# Editing a minibinder against a fungal chorismate mutase domain protein

The surface this binder covers is mostly helical: a stretch near the target's C-terminus, with nonpolar side chains, a glutamate and a tyrosine, plus a nearby patch from the middle of the chain. The target is a chorismate mutase domain-containing protein from Agaricomycetidae, and the sequence may be just one domain of it.

Target sequence: MAGFLVALRIIGLVPTIQFANGTTCCSSLDEIRVQLDIVDTQLLQLLSTRASYVREATRSKATVSDVNVPSRNEQVIQGAVDNAPSVHLPQIVAKTVYEGIINSSAILEECIVIQKAYAGNHQPV

The starting binder, 66 residues with two helices: SSADLTEEEKKELTAIIKLTEKQIRITKKALAKAIKNGDSESYIQQIKQQIIDFKEIKAELERRLA

Here is the predicted structure of the unmutated complex.
């Protein structure tokens, strides 16, 4: 074991990424920032995909009472919190982020319903 | 005009007008926060335009209800 790890260091082994499972990464803060930028781009795309499904779900809702269901919103947030440990994410992070996601999604749904009424059932542009 | 609307349609339109008022309040709060935080001018102008658009929509929906 020790001899194998020493041999890897001699051939220029790069530090591993530190995750919840105890591994570590990265030779510098600049390198970490590059990885964060990549992750943030992926997060933005996932949020865009999520918003697309929210829009699809909202298109079938004919009345204001069909949108922004508080019990469903709470269920989704709690689901994210309950599942956060399985992906090694602190539950407070999951709660805070998903509250923002769900609250902004409710705003989007309401905007779609308003725009639909204004346009006389015309799809939002 | 409201003369062509069912009672259910009038109720729904009234609810959408109230929802539009809510969106105006939310957007005005976002504007105040953006100005306080020194957010970009393009973002601030987008929020200002959104308030104008919601006010226009509200006025049109009120005309349909009248």
């Amino acid at each position: 074991m020790a001899g194998f790890l020493v041999a890897l260091r001699i051939i220029g082994l790069v530090p591993t990424i530190q995750f919840a499972n105890g591994t570590t990464c990265c030779s510098s803060l600049d390198e970490i920032r590059v990885q964060l930028d990549i992750v943030d781009t992926q997060l933005l795309q996932l949020l865009s995909t999520r918003a697309s499904y929210v829009r699809e779900a909202t298109r079938s809702k004919a009345t204001v009472s069909d949108v922004n269901v508080p019990s469903r919103n709470e269920q989704v947030i709690q689901g994210a919190v309950d599942n956060a440990p399985s992906v090694h994410l602190p539950q407070i992070v999951a709660k805070t982020v998903y509250e923002g996601i769900i609250n902004s999604s409710a705003i989007l749904e309401e905007c779609i319903v308003i725009q639909k009424a204004y346009a006389g059932n015309h799809q939002p542009v | 005009s409201s003369a062509d609307l069912t009672e259910e349609e009038k109720k729904e339109l009234t609810a959408i007008i109230k929802l539009t008022e809510k969106q105006i309040r939310i957007t005005k709060k976002a504007l105040a926060k953006a100005i306080k935080n020194g957010d970009s001018e393009s973002y601030i102008q987008q929020i200002k335009q959104q308030i104008i658009d919601f006010k226009e929509i509200k006025a049109e929906l009120e005309r349909r209800l009248a």

Nobody has measured binding here; every structure and outcome comes from a prediction model. Each step edits the binder and is compared with the baseline, the best design so far.

## Step 1: positions 4 and 57

The edits are aspartate 4 to glycine, in the N-terminal loop, and isoleucine 57 to methionine, in helix 2. The starting design has no reliable placement on the target, so neither has known contacts.

The pair seems favorable to predicted binding and becomes the baseline. Met57 lies against target Gln115 and Tyr118, while Gly4 has no lasting contact. Methionine's longer, flexible chain may reach the surface better, though neither edit is tested alone.

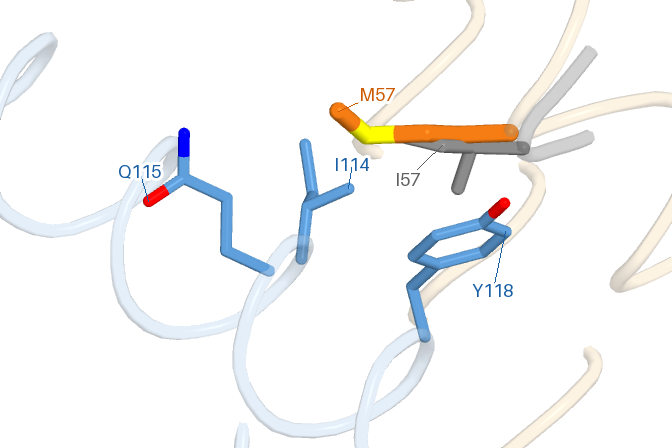
Isoleucine 57 to methionine by target Ile114, Gln115 and Tyr118, with the old side chain gray, the new one orange and the target blue. Only one of the repeated predictions is pictured each time, with dashes for its possible hydrogen bonds; only those that persist from model to model count as bonds in the text.

## Step 2: positions 60 and 64

Helix 2 takes glutamate 60 to glutamine and arginine 64 to isoleucine. Glu60 rests on target Tyr118. Arg64 hydrogen-bonds to the backbone of target Ala117 and Tyr118 and leans on Tyr118 and Asn121.

This form is predicted to grip far less tightly and is dropped. The model can no longer place it reliably. Isoleucine's side chain cannot donate hydrogen bonds, a plausible cause, but glutamine may share the blame.

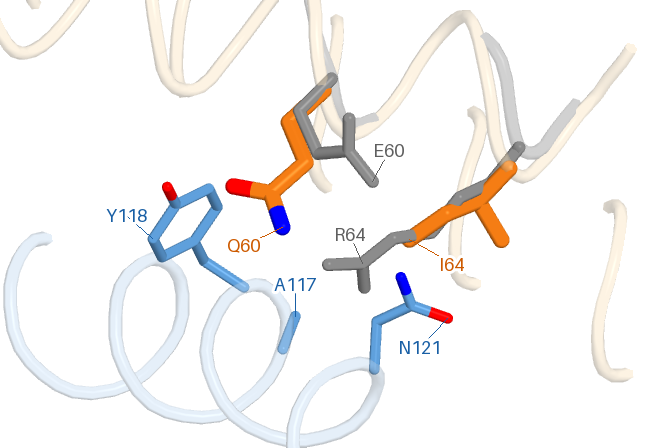
Arginine 64 to isoleucine and glutamate 60 to glutamine, laid onto the earlier pose by target Ala117, Tyr118 and Asn121.

## Step 3: positions 12, 16 and 19

Helix 1 takes glutamate 12 to asparagine, isoleucine 16 to leucine and leucine 19 to phenylalanine. On the target, Glu12 touches Thr63 and Val64 and hydrogen-bonds to the Val64 backbone. Ile16 meets Ile114 and Ala117, and Leu19 meets Val64, Glu110 and Ile114.

There is reason to expect much weaker binding, so the baseline stays. No dependable pose remains. Asparagine may be too short for the hydrogen bond, or phenylalanine too bulky, but the effects cannot be separated.

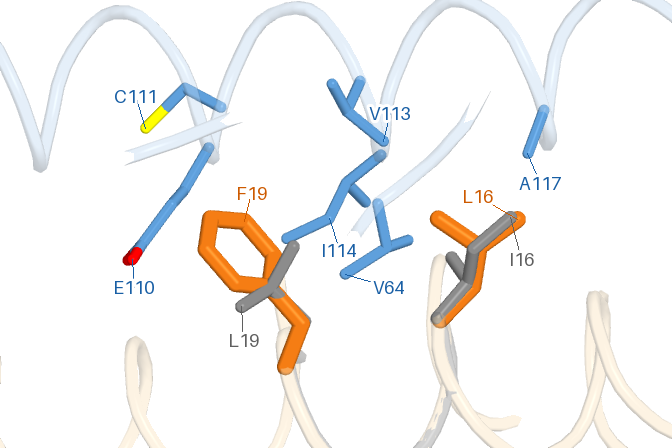
Isoleucine 16 to leucine and leucine 19 to phenylalanine, overlaid on the earlier pose near target Val64, Glu110, Ile114 and Ala117.

## Step 4: position 27

The edit is threonine 27 to phenylalanine, in helix 1. Thr27 has no consistent contact with the target.

In the model this appears favorable to binding, and it is kept. Phe27 settles on target Ile107, and binder Phe54 now meets target Ile114. The ring probably covers nonpolar surface that threonine cannot reach.

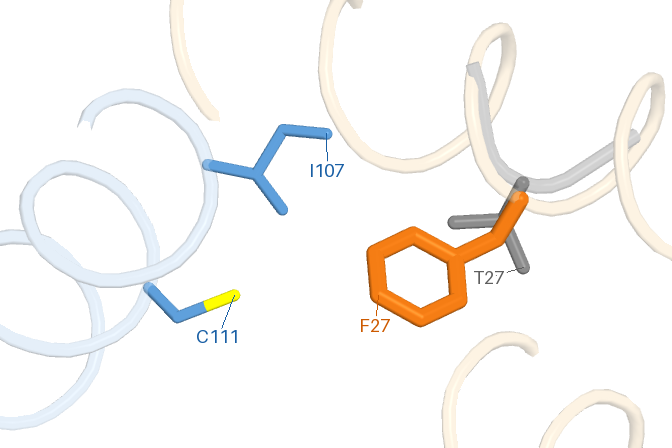
Threonine 27 to phenylalanine, with target Ile107 and Cys111.

## Step 5: position 61

The edit is leucine 61 to phenylalanine, in helix 2. Leu61 only grazes target Ala117 and Tyr118.

The Phe61 form is predicted to grip more tightly and becomes the baseline. The ring sits against target Ile114, Ala117 and Tyr118, although binder Ile16 loses Ile114. The larger side chain likely fills space that leucine leaves open.

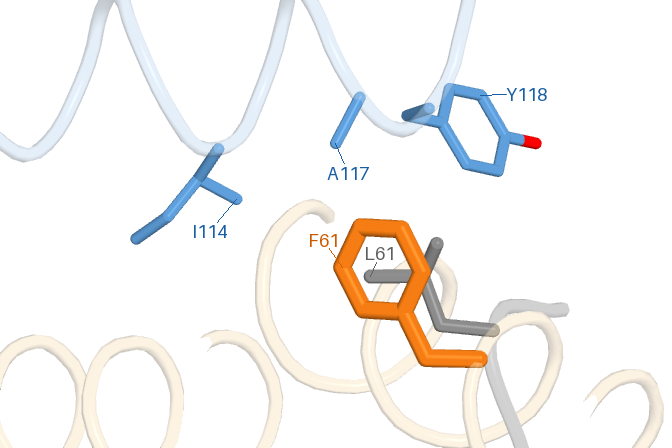
Leucine 61 to phenylalanine, with target Ile114, Ala117 and Tyr118.

## Step 6: positions 55 and 57

Helix 2 takes lysine 55 to glutamate and methionine 57 to isoleucine. Lys55 makes no lasting contact, and Met57 rests on target Tyr118.

Binding is expected to be much weaker, and both edits are discarded. Glu55 stays off the target and Ile57 still meets Tyr118, but binder Phe61 loses target Ile114 and binder Arg64 loses its backbone hydrogen bonds. In helix 1, Ile16 gains target Val113 and Ile114, and Gln23 gains target Cys111. Branched isoleucine may shift how the binder sits, which would fit step 1, though the charge reversal could also matter.

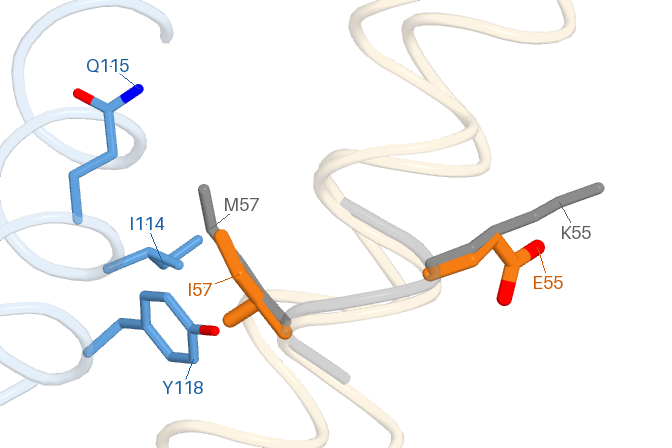
Methionine 57 to isoleucine and lysine 55 to glutamate, with target Ile114, Gln115 and Tyr118.

## Step 7: positions 16, 61 and 64

The edits are isoleucine 16 to tyrosine, phenylalanine 61 to glutamine and arginine 64 to valine. Ile16 touches target Ala117, Phe61 covers target Ile114, Ala117 and Tyr118, and Arg64 bonds to the backbone of the last two.

The combination looks strongly unfavorable to predicted binding and is dropped. Its placement becomes uncertain. Losing the ring at 61, losing the hydrogen bonds and crowding position 16 could each contribute.

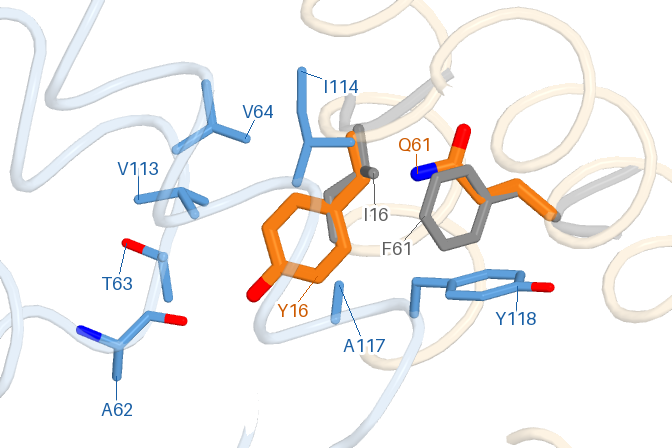
Isoleucine 16 to tyrosine and phenylalanine 61 to glutamine, laid onto the earlier pose near target Val64, Ile114, Ala117 and Tyr118.

## Step 8: position 64

The edit is arginine 64 to glutamine. Arg64 hydrogen-bonds to the backbone of target Ala117 and Tyr118.

The Gln64 form is predicted to grip less tightly, so arginine stays. Glutamine lies against target Asn121 without those bonds. Backbone carbonyls near a helix end suit a long, positive donor, and glutamine is shorter and neutral, which may explain this loss and part of those in steps 2 and 7.

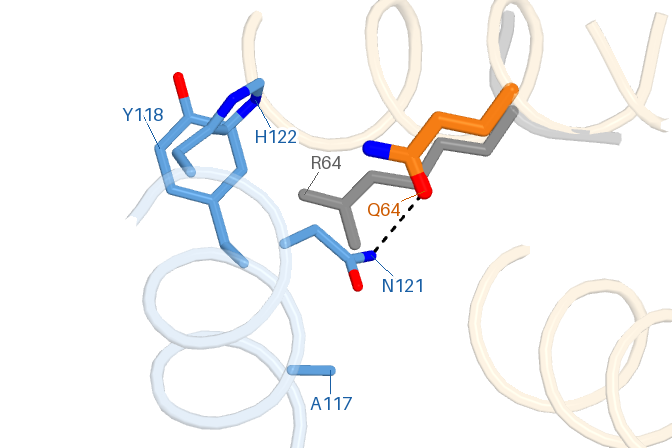
Arginine 64 to glutamine, with target Ala117, Tyr118, Asn121 and His122.

## Step 9: positions 20, 23 and 57

The edits are threonine 20 to phenylalanine, glutamine 23 to tyrosine and methionine 57 to phenylalanine. Thr20 brushes target Ile114, Gln23 touches it and hydrogen-bonds to target Glu110, and Met57 rests on target Tyr118.

We can expect far weaker binding, and nothing is carried forward. The model finds no convincing pose. The added rings may overfill the interface, but no single one can be blamed.

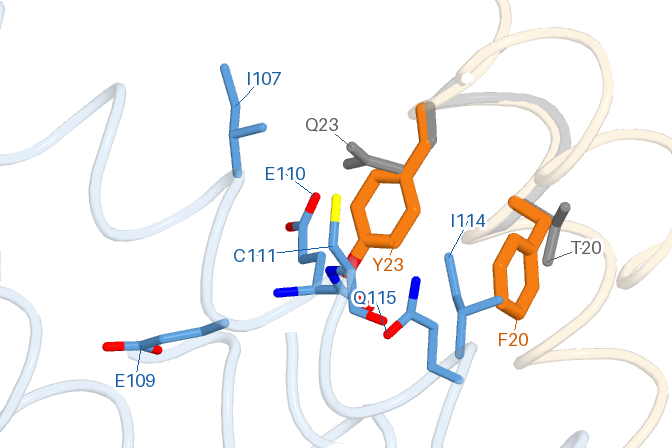
Glutamine 23 to tyrosine and threonine 20 to phenylalanine, overlaid on the earlier pose near target Ile107, Glu110, Cys111 and Ile114.

## Step 10: positions 16, 23 and 26

Helix 1 takes isoleucine 16 to leucine, glutamine 23 to leucine and isoleucine 26 to valine. Ile16 touches target Ala117, Gln23 bonds to target Glu110 and touches Ile114, and Ile26 rests on target Ile107.

Together they seem favorable to modelled binding and form the new baseline. Leu16 reaches target Val64, Ile114 and Ala117. Leu23 gives up the hydrogen bond but nestles among target Ile107, Glu110, Cys111 and Ile114, while Val26 only skims Ile107. Binder Glu56 also gains target Tyr118, and Met57 gains Ile114.

Broader nonpolar packing is the likely reason, with credit belonging to the set. Leu16 also appears in step 3, so the other edits there look more suspect, although the baseline differs.

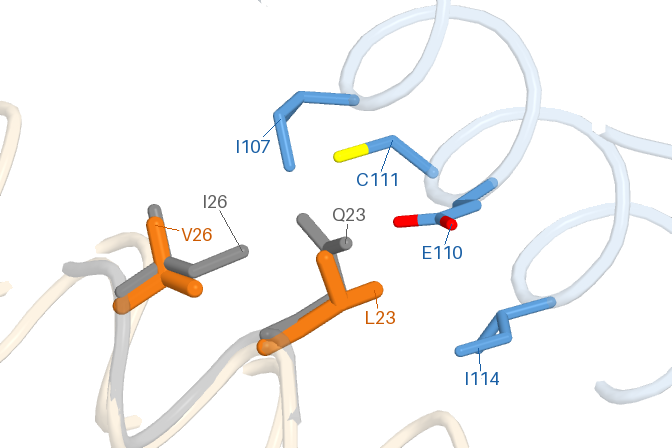
Glutamine 23 to leucine and isoleucine 26 to valine, with target Ile107, Glu110, Cys111 and Ile114.

## Step 11: positions 3 and 11

The edits are alanine 3 to glutamate, in the loop, and lysine 11 to glutamate, in helix 1. Neither original residue holds a target contact.

This form is predicted to grip about as tightly, and the baseline stands. Neither glutamate engages the target, so the added charge probably faces solvent.

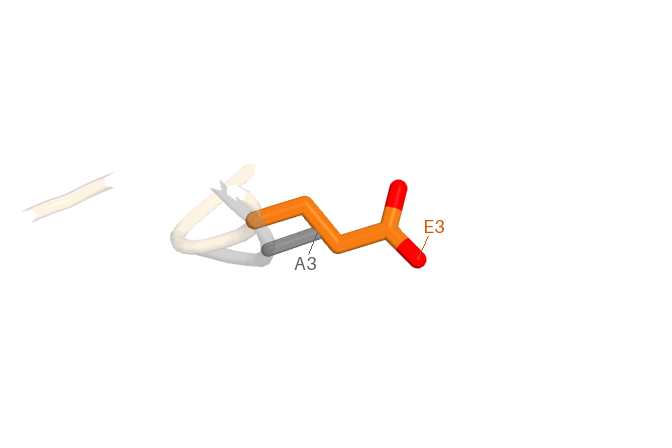
Alanine 3 to glutamate, with no target residue near enough to draw.

## Step 12: position 3

Here alanine 3 to glutamate comes alone. Ala3 sits clear of the target.

Binding is expected to be neither stronger nor weaker, and the edit is not kept. Glu3 finds no partner either, suggesting this loop position lies outside the interface.

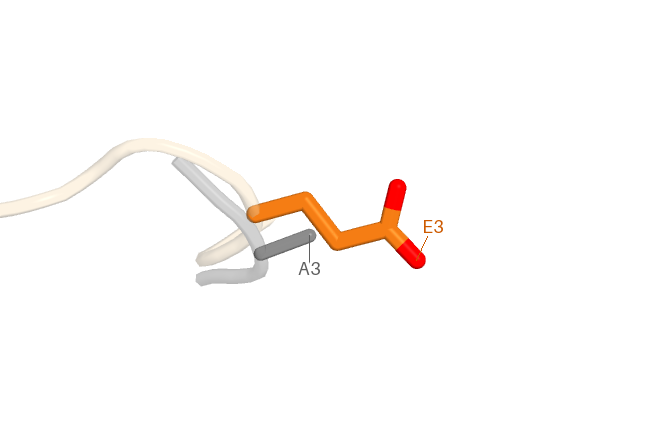
Alanine 3 to glutamate alone, with no target residue close by.

## Step 13: position 20

The edit is threonine 20 to alanine, in helix 1. Thr20 lightly touches target Ile114.

It appears inconsequential for predicted binding, and threonine stays. Ala20 keeps that light touch, though binder Leu23 loses target Cys111. Threonine's hydroxyl probably adds little, and either small residue seems to fit.

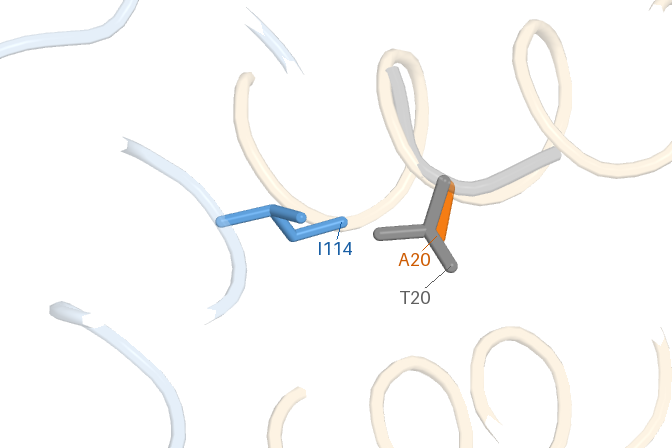
Threonine 20 to alanine, with target Ile114.

## Step 14: position 11

Lysine 11 to glutamate now comes alone. Lys11 has no stable target partner.

The Glu11 form is predicted to hold on about equally well, leaving the baseline unchanged. Glutamate also stays unengaged. With step 12, this argues against opposing effects cancelling in step 11.

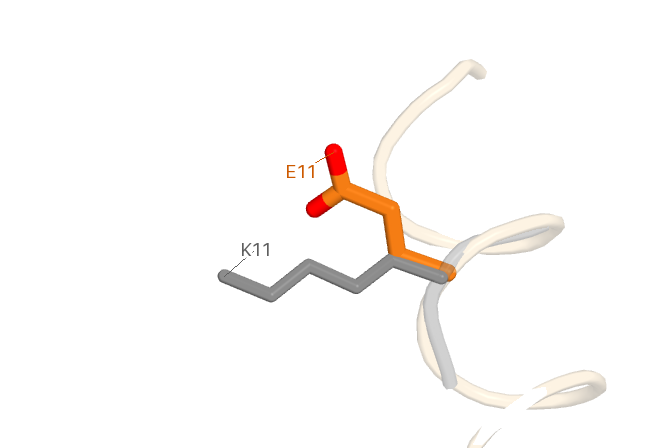
Lysine 11 to glutamate, with no target residue within drawing range.

## Step 15: position 23

The edit is leucine 23 to histidine. Leu23 contacts target Ile107, Glu110, Cys111 and Ile114.

There is reason to expect weaker binding, so leucine stays. His23 hydrogen-bonds to Glu110 and keeps the other contacts except Cys111. Nonpolar fit seems to matter more here than that bond, consistent with leucine displacing glutamine and with the poor showing of the Tyr23 variant.

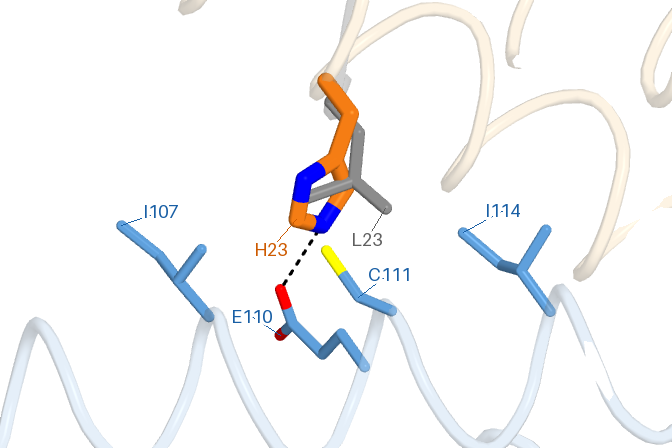
Leucine 23 to histidine, with target Ile107, Glu110, Cys111 and Ile114.

## Step 16: position 64

The edit is arginine 64 to isoleucine, by itself. Arg64 still bonds to the backbone of target Ala117 and Tyr118.

This looks unfavorable to computed binding and is not kept. Ile64 merely grazes target Gln123. As with glutamine, the missing hydrogen bonds are the likely cost. The drop is smaller than in step 2, perhaps because Glu60 remains or because this baseline has more packing elsewhere.

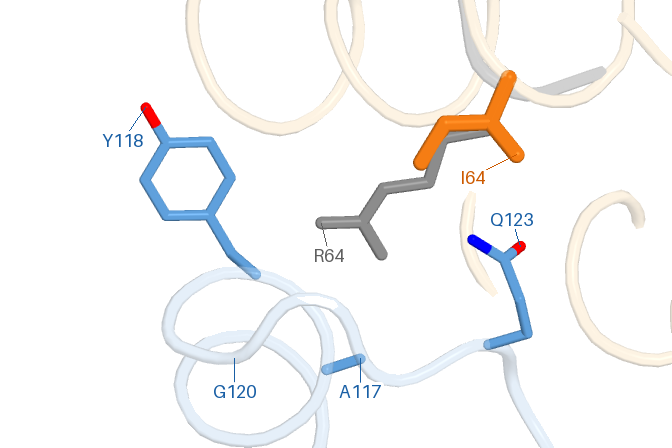
Arginine 64 to isoleucine, with target Ala117, Tyr118, Gly120 and Gln123.

## What the target wants

The best design overall comes from step 10: SSAGLTEEEKKELTALIKLTEKLIRVFKKALAKAIKNGDSESYIQQIKQQIIDFKEMKAEFERRLA

It differs from the start by Gly4, Leu16, Leu23, Val26, Phe27, Met57 and Phe61. It is predicted to bind far better, with a confidently modelled interface.

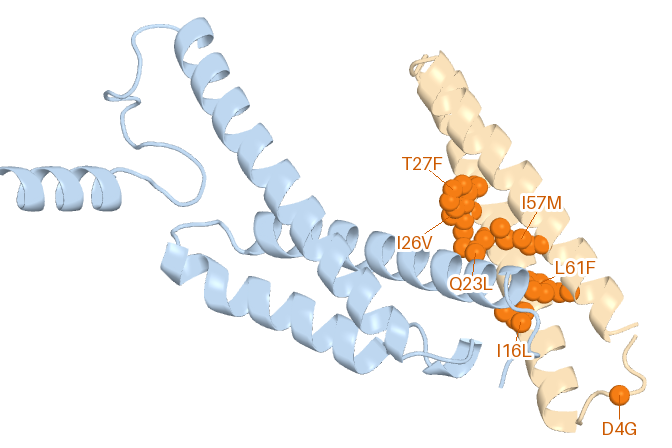
The final complex, with the target pale blue, the binder pale orange and side chains that differ from the start as orange spheres.

The predictions favor a nonpolar core around target Ile114, formed by binder Leu16, Leu19, Leu23, Met57 and Phe61. Aromatic rings help at binder position 27, over target Ile107 and Cys111, and at 61, beside target Ala117 and Tyr118. Binder Phe54 adds cover on target Cys111, and Ala15 on Val64.

Around that core they favor long, charged side chains. Binder Arg64 has the clearest support, bonding to the target backbone at Ala117 and Tyr118. Binder Glu12 bonds to the target's Val64 backbone, Lys22 forms a salt bridge with target Glu110, and Glu56 and Glu60 meet target Tyr118, though none of these is tested alone.

The predictions argue against shorter, neutral replacements for binder Arg64 and against histidine at 23. Rings at 16, 19, 20, 23 and 57, and isoleucine at 57, fare badly only alongside other edits, so treat those as cautions. Glutamate at 3 or 11 and alanine at 20 make little predicted difference.